The target is an NAD(P)-dependent oxidoreductase from Cytophagia.

Target sequence: MKKNISIYGGGWVGAPLAFKLALAEFEVTVSASSAHKQAKHPNIKVVEFRAEPNMEKGLWDEMNQSEIQIWAIPPRRKKNSEEFYLQILQDWLSVLDEKIVKKIIFLSSTSIYQNVSDIVDEKSAIVETSLMAQAEQLIQASKIPSVTLRLGGLMGGDRFVAKYFSGRRNDGANCPVNYVHKDDVVALCTLTVEKINKGIYNIVAPIHPTKGEVGENDIEKRNMPAGTWDYSQPCLGGKIISGEKITKELKYQFKHPDPMEF

Starting minibinder sequence: MYEEKFKKYLKKALKAAENEEEMEKAVYYLSKAQIYANRAKYEGKKLGLDLDKGEVFYNEKYMTGEERKKLEKLLKRIFER

Here is the predicted structure of the unmutated complex.
């Protein structure tokens, strides 16, 4: 039985994911702007591919032939990039043949959830007009079974907590964070390939320190310039996102459960 | 578990609130108490605090009447600034 996977976006998550899947003996095709970023492996084919709106359909041919399609391209923050992102997703979905493609894995975001001071799980209300809600709706309308993975605030490696707070005025000191380490995202994506056929799942570390706690701790640990924090304001709308659905289903234990130790 | 951590942080918040110089600490502890109240609520246990609304629900299992009154005063001090 053929085990071939396409990963759109060989970046910060996609590159280590491609390598881990190749070590598990999958045949992996990964899109990247530069082949030098991808670790070399006989089971990895790197395709120089840049998704743009309204691409000619033939330009998808090197990527769209695998049984498992993983979308790891994040939306960009440039002006008008939201319209392009949705159009690119529509174009991609239009060139997937359901006789060939058996499963879609879509990397989404926990930013989709409304800001409420409560525990939030996959059944909770979302901001339906947000970009990611619209993207998820496109994915879920496909006839191909799909798994949507809503990632928490992604950390690890050169995306360390202090990087975002050092030397800055920081809001929400008393609000819990919803972060997740790259290693756990890669591990859970790998398990999803074989063990989850469809559904929506949060991927977020189970421990949620306040932003001030984790920010000040990481800044001190790395000996970086202090941030400015206002602890006099209570956290309003400070959601805590539960990742228990996927961990119970896969019997998964986080490698990095506590953002204080990222 | 979550109930005990809620009680711990509630008591710390109310004690810190006795001293105006420790109001930031009181707000920090109160925020921690809300976190554990939310976790307990997810397990079906309503512990009686809702910071989004600035409200307290009395539940004698998790706070005394005296604690409830102190908490109501603390919330007024925080939200009337």
């Amino acid at each position: 039985m053929k085990k071939n996977i396409s990963i759109y976006g060989g970046g910060w998550v996609g590159a280590p994911l491609a390598f881990k899947l190749a070590l598990a003996e999958f045949e992996v095709t990964v899109s990247a702007s530069s082949a030098h970023k991808q670790a070399k492996h006989p089971n990895i084919k790197v395709v120089e591919f840049r998704a743009e709106p309204n691409m000619e359909k033939g330009l998808w041919d090197e990527m769209n032939q695998s049984e498992i399609q993983i979308w790891a391209i994040p939306p960009r923050r440039k002006k008008n990039s939201e319209e392009f992102y949705l159009q690119i997703l529509q174009d991609w979905l239009s060139v997937l043949d359901e006789k060939i493609v058996k499963k879609i894995i879509f990397l989404s975001s926990t930013s989709i959830y409304q800001n409420v001071s409560d525990i939030v799980d996959e059944k909770s209300a979302i901001v339906e007009t947000s970009l990611m809600a619209q993207a998820e709706q496109l994915i879920q309308a496909s006839k191909i079974p799909s798994v949507t993975l809503r990632l928490g605030g992604l950390m690890g490696g050169d995306r360390f907590v202090a990087k975002y707070f050092s030397g800055r005025r920081n809001d929400g000191a008393n609000c819990p964070v919803n972060y997740v380490h790259k290693d756990d995202v890669v591990a859970l994506c790998t398990l999803t390939v074989e063990k989850i056929n469809k559904g929506i799942y949060n991927i977020v570390a189970p421990i949620h320190p306040t932003k001030g706690e984790v920010g000040e701790n990481d800044i001190e640990k790395r000996n970086m310039p202090a941030g400015t924090w206002d602890y006099s304001q209570p956290c309003l709308g400070g959601k805590i996102i539960s990742g228990e659905k996927i961990t119970k289903e896969l019997k998964y234990q986080f490698k990095h459960p506590d953002p204080m130790e990222f | 578990m979550y109930e005990e951590k809620f009680k711990k942080y509630l008591k710390k918040a109310l004690k810190a609130a006795e001293n105006e110089e420790e109001m930031e600490k009181a707000v920090y502890y109160l925020s921690k108490a809300q976190i554990y109240a939310n976790r307990a609520k997810y397990e079906g246990k309503k512990l009686g605090l809702d910071l989004d609304k600035g409200e307290v629900f009395y539940n004698e299992k998790y706070m005394t009447g005296e604690e409830r009154k102190k908490l109501e005063k603390l919330l007024k001090r925080i939200f009337e600034r």

All structures and binding changes here are computed, not measured, and reflect how a structure prediction model rates each variant's interface.

## Variant 1: Y28R and N38I

The calculation strongly favors Y28R with N38I over the starting design. Both sit on binder helix 2. Y28 hydrogen-bonds to target E213, whereas R28 lies against target Y231. I38 gives up the asparagine's hydrogen bonds to target S117 and packs against target S117, D118, I119 and I240. A nonpolar side chain plausibly suits those two isoleucines, although the gain cannot be assigned to either mutation alone. This variant becomes the incumbent.

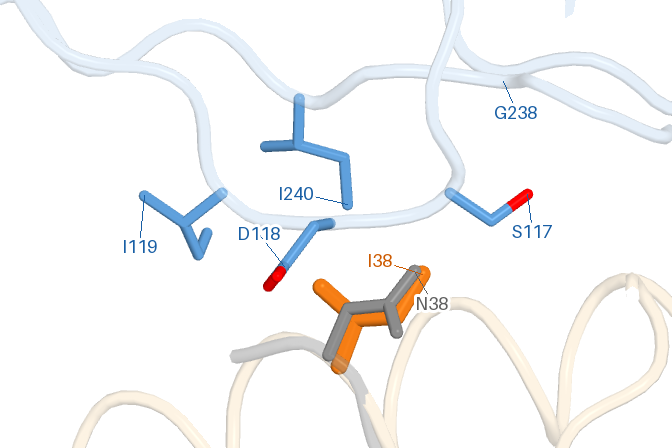
N38I beside target S117, I119 and I240, with the old side chain in gray, the new one in orange and target residues in blue. Only one of the repeated predictions is pictured each time, with dashes for its possible hydrogen bonds; the text goes by what most predictions agree on, which may be fewer bonds.

## Variant 2: E24V and V27H

With E24V and V27H on helix 2, the design is less likely to bind, by the model. V24 removes a negative charge near target D230 and still touches target Y231 and S232. H27 adds a hydrogen bond to the backbone of target S232 but loses the valine's contact with target Q233. Much of this looks helpful, so the contacts do not readily explain the loss. The incumbent stays.

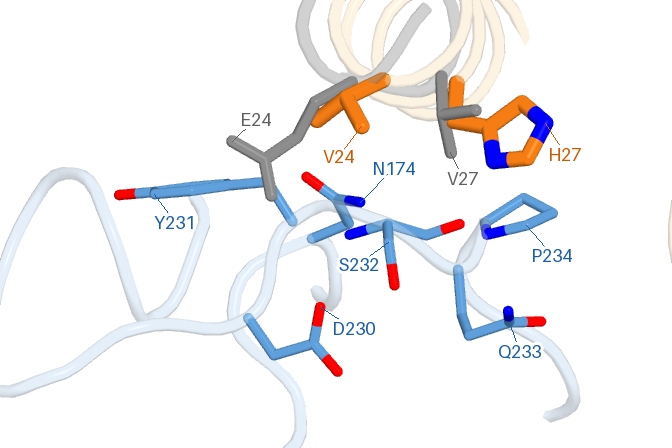
V27H and E24V along the target loop from D230 to P234.

## Variant 3: E24A and I38R

The pair E24A and I38R is disfavored by the calculation and is dropped. A24 also removes the charge near target D230. R38 hydrogen-bonds to target S117 and the G238 backbone but leaves target D118 and I240. Nearby, binder K41 loses its salt bridge to target D118, and binder D52 its bond to the target S117 backbone. The long arginine may cost its neighbors more than it adds.

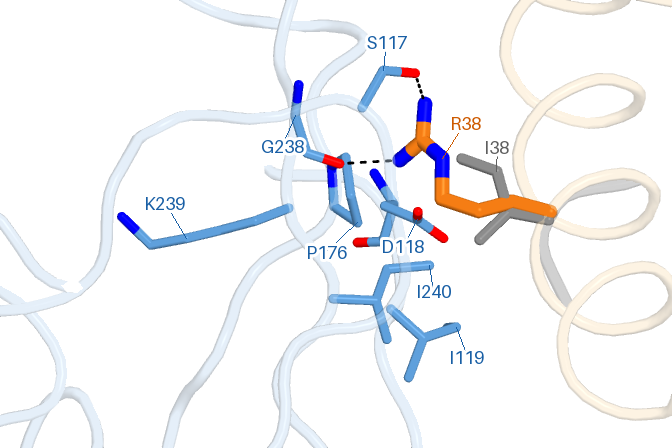
I38R among target S117, D118, G238 and I240.

## Variant 4: I35N and I38L

The model rates I35N with I38L as less likely to bind than the incumbent, which stands. L38 touches the same target residues as I38. One helical turn away, N35 keeps the contact with target P176 and also reaches target I240. Since no contact disappears, the cause may be a polar amide facing nonpolar side chains, or a poorer fit of leucine's branching.

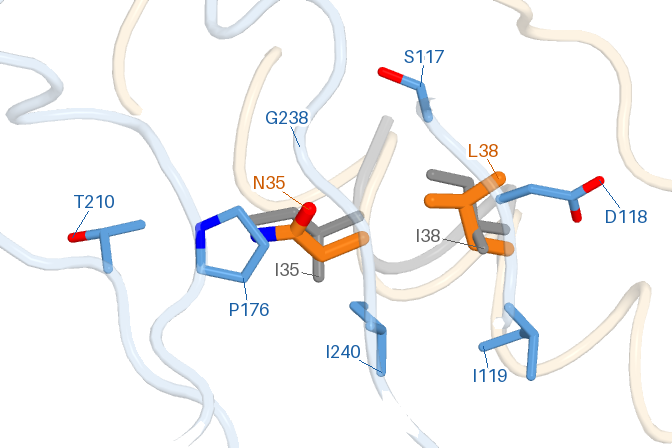
I38L and I35N near target I119, P176 and I240.

## Variant 5: M23F and R39Y

M23F and R39Y together are favored by the calculation. Early in helix 2, M23 has no stable partner, while F23 rests on target S232. Farther along, Y39 keeps the arginine's contact with target I240 and adds target I119. Broader packing at these two sites may outweigh the contact that binder V27 loses with target Q233. Both mutations enter the incumbent.

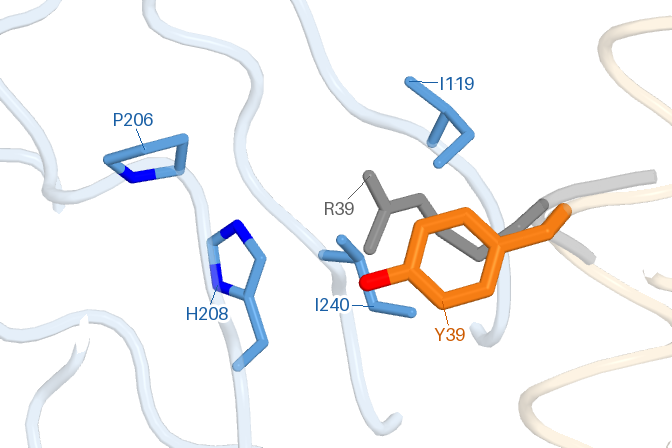
R39Y next to target I119 and I240.

## Variant 6: S31F and D52V

The calculation disfavors S31F combined with D52V. On helix 2, F31 keeps target N174 and extends to target P234 and C235, while binder V27 loses P234. D52, in a binder loop, hydrogen-bonds to the side chain of target S117 and the backbones of target S117 and G237; valine only leans on S117. Losing this polar anchor is a plausible cost, even with a new salt bridge from binder R28 to target E216. Neither mutation is kept.

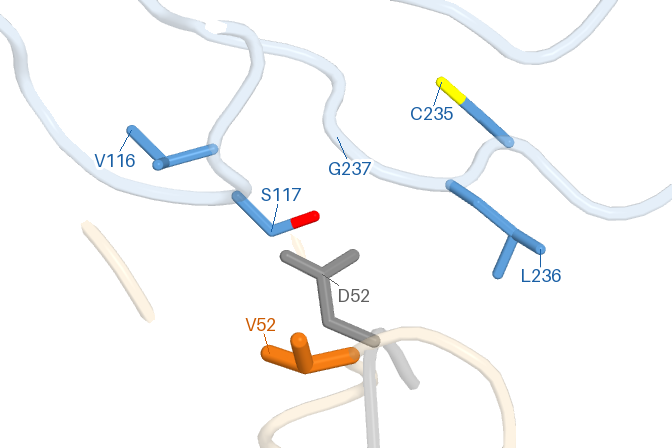
D52V facing target S117 and G237.

## Variant 7: Q34Y and D52T

Q34Y plus D52T makes binding less likely, by the model. On helix 2, Y34 settles against target S117, which glutamine only grazes. T52, however, merely brushes target S117 and L236 without the aspartate's hydrogen bonds, and F79 on binder helix 3 loses target L236. Threonine may lack the reach or charge to link the two target loops. The incumbent is unchanged.

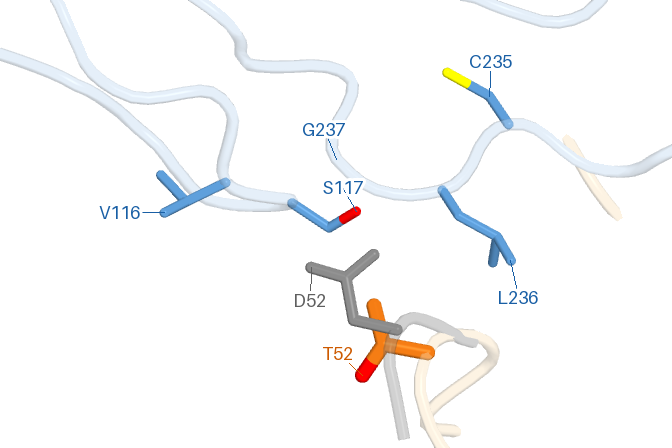
D52T near target S117, L236 and G237.

## Variant 8: V27I and I35T

A design carrying V27I and I35T is much less likely to bind, by the model, and is set aside. I27 exchanges target Y231 for Q233, and binder F23 comes off target S232. T35 loses target P176 and only skims target I240. The larger residue at 27 may disturb packing along the target loop, while the smaller, more polar one at 35 probably leaves the proline poorly covered.

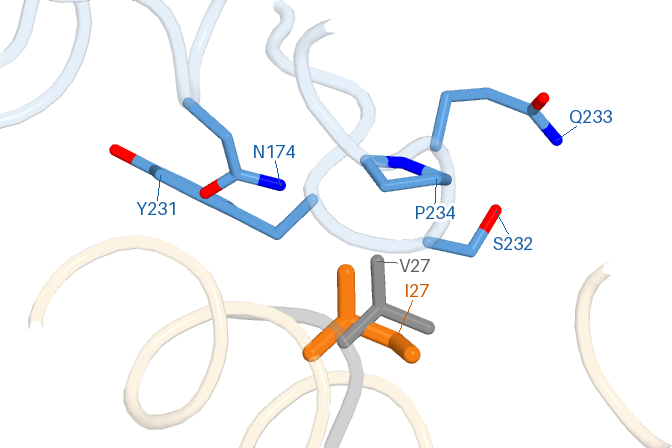
V27I beside target Y231, S232, Q233 and P234.

## Variant 9: R28W and D52N

R28W with D52N is disfavored by the calculation. W28 retains target Y231 and adds contact with target E213. N52 still hydrogen-bonds to target S117 and the G237 backbone, but no longer to the S117 backbone. Asparagine replaces an acceptor oxygen with a donor group, which could account for that loss; removing the positive charge at 28 may also matter. The incumbent holds.

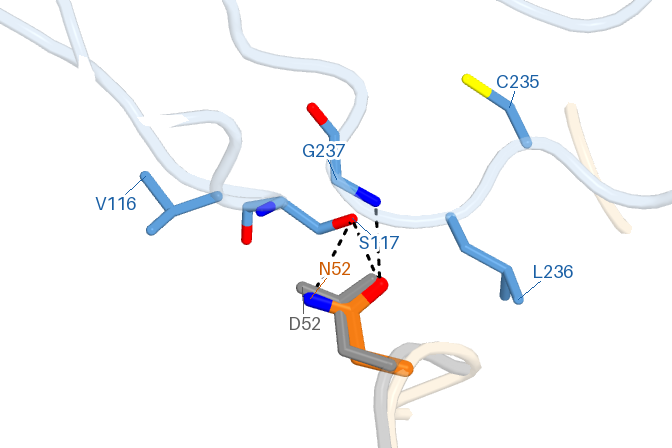
D52N with target S117 and G237.

## Variant 10: R28Y and I38D

By the model, R28Y and I38D leave the design about as likely to bind as the incumbent, which is retained. Y28 recovers its hydrogen bond to target E213 while touching target Y231. D38 trades packing on target I119 and I240 for hydrogen bonds to target S117 and the D118 backbone. Binder Y42 gains a bond to target D121, and binder D52 loses one to target S117. These changes may cancel, which suggests that position 38 need not be nonpolar in every setting.

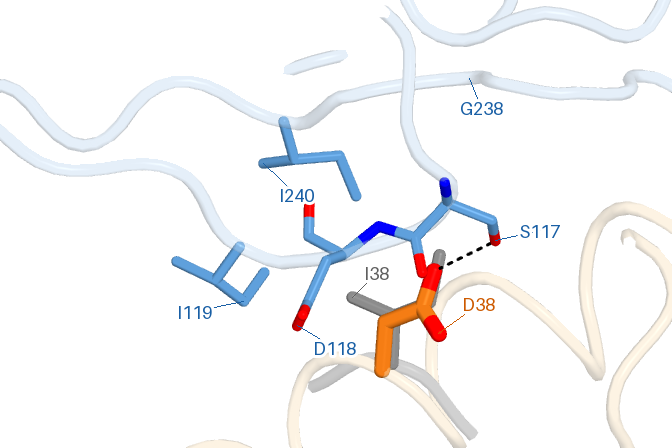
I38D among target S117, D118, I119 and I240.

## Variant 11: I35R and Y42E

The calculation disfavors I35R paired with Y42E, so neither carries forward. R35 leaves target P176 to form a salt bridge with target E213, a hydrogen bond to the target H208 backbone and a contact with target I240. Late in helix 2, E42 finds no lasting partner where tyrosine touches target I119, and binder Y39 loses I119 too. The new polar contacts apparently fail to repay the lost nonpolar packing.

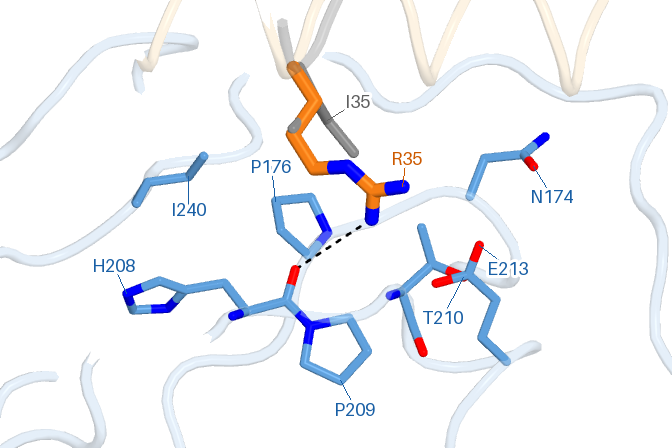
I35R near target P176, H208, E213 and I240.

## Variant 12: K32N and I38R

Combining K32N with I38R is strongly disfavored by the calculation. On helix 2, K32 packs against target E213 and forms a salt bridge with it; the shorter, neutral N32 offers only a hydrogen bond. R38 again bonds to target S117 and G238 and leaves target D118, while binder D52 again loses the target S117 backbone. The missing charge pair may compound that disturbance. The incumbent remains.

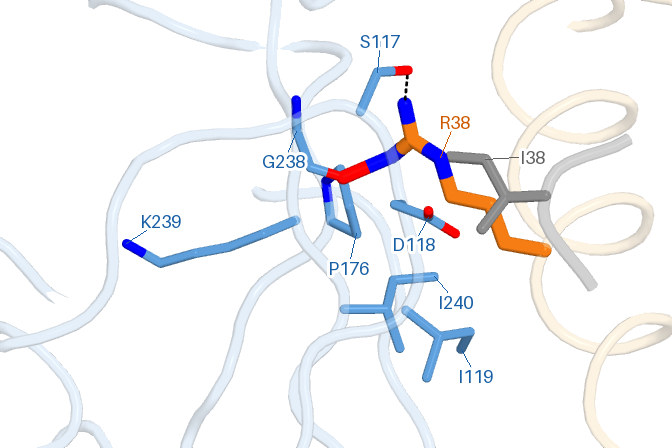
I38R beside target S117, I119, G238 and I240.

## Variant 13: R28K and Y39L

With R28K and Y39L, the design is more likely to bind, by the model. K28 preserves the positive charge and the contact with target Y231. L39 keeps target I240 but releases target I119, while binder Y42 gains a hydrogen bond to target S242 and packing against target E244. The smaller leucine may give Y42 room to settle, although neither mutation is tested alone. This variant is the new incumbent.

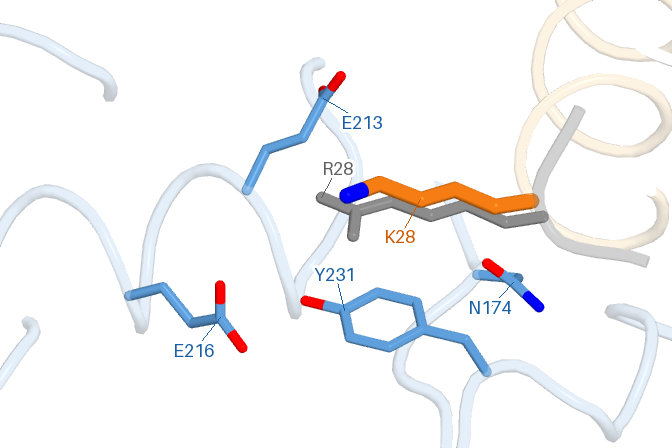
R28K near target E213, E216 and Y231.

## Variant 14: V27Y and D52E

The model finds V27Y with D52E less likely to bind, and the incumbent stays. Y27 shifts from target Y231 to Q233, binder F23 loses target S232, and binder F79 loses target P234. E52 reaches target V116 and keeps the bond to the target S117 backbone, but loses those to the S117 side chain and target G237. Both replacements may be too large for their sites.

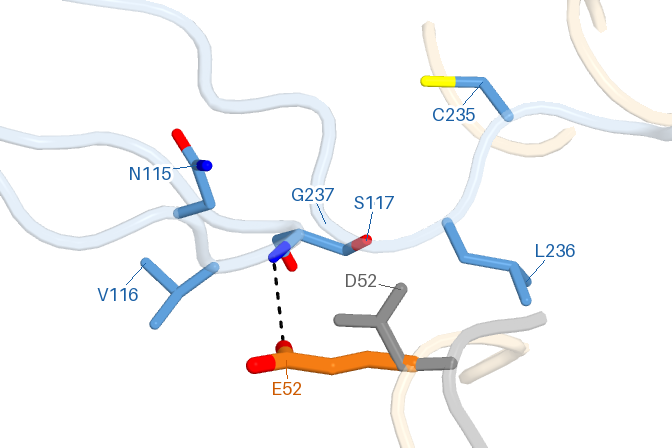
D52E facing target V116, S117 and G237.

## The final design

The best design overall is variant 13, which the calculation strongly favors over the start. Its net mutations are M23F, Y28K, N38I and R39L.

Final sequence: MYEEKFKKYLKKALKAAENEEEFEKAVKYLSKAQIYAILAKYEGKKLGLDLDKGEVFYNEKYMTGEERKKLEKLLKRIFER

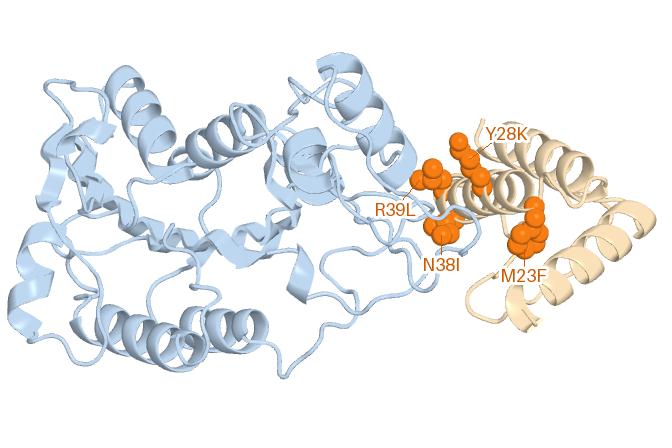
The final complex, with the target in pale blue, the binder in pale orange and side chains that differ from the start as orange spheres.

## What this target wants

The predictions favor a binder that lays helix 2 across a surface made mostly of target loops, supported by binder I78 and F79 at target P234. Because the mutations come in pairs, preferences at single positions are inferences.

Nonpolar packing appears central: binder I35 covers target P176, I38 meets target I119 and I240, and L39 adds to I240. Binder F23 and a compact V27 line the target loop around S232, with K28 against target Y231. Aspartate at binder position 38 is tolerated when paired with tyrosine at 28.

The favored designs also keep specific polar contacts. Binder K32 and K41 form salt bridges with target E213 and D118 respectively, and binder D52 links target S117 to G237. In the best design, binder Y42 also hydrogen-bonds to target S242.

The predictions argue against larger side chains at binder position 27, polar or charged ones at 35, arginine at 38 and losing the charge at 32. Every variant replacing D52 is disfavored, even with asparagine or glutamate. Added hydrogen bonds or salt bridges are not enough to improve predicted binding when the existing packing and anchors are disturbed.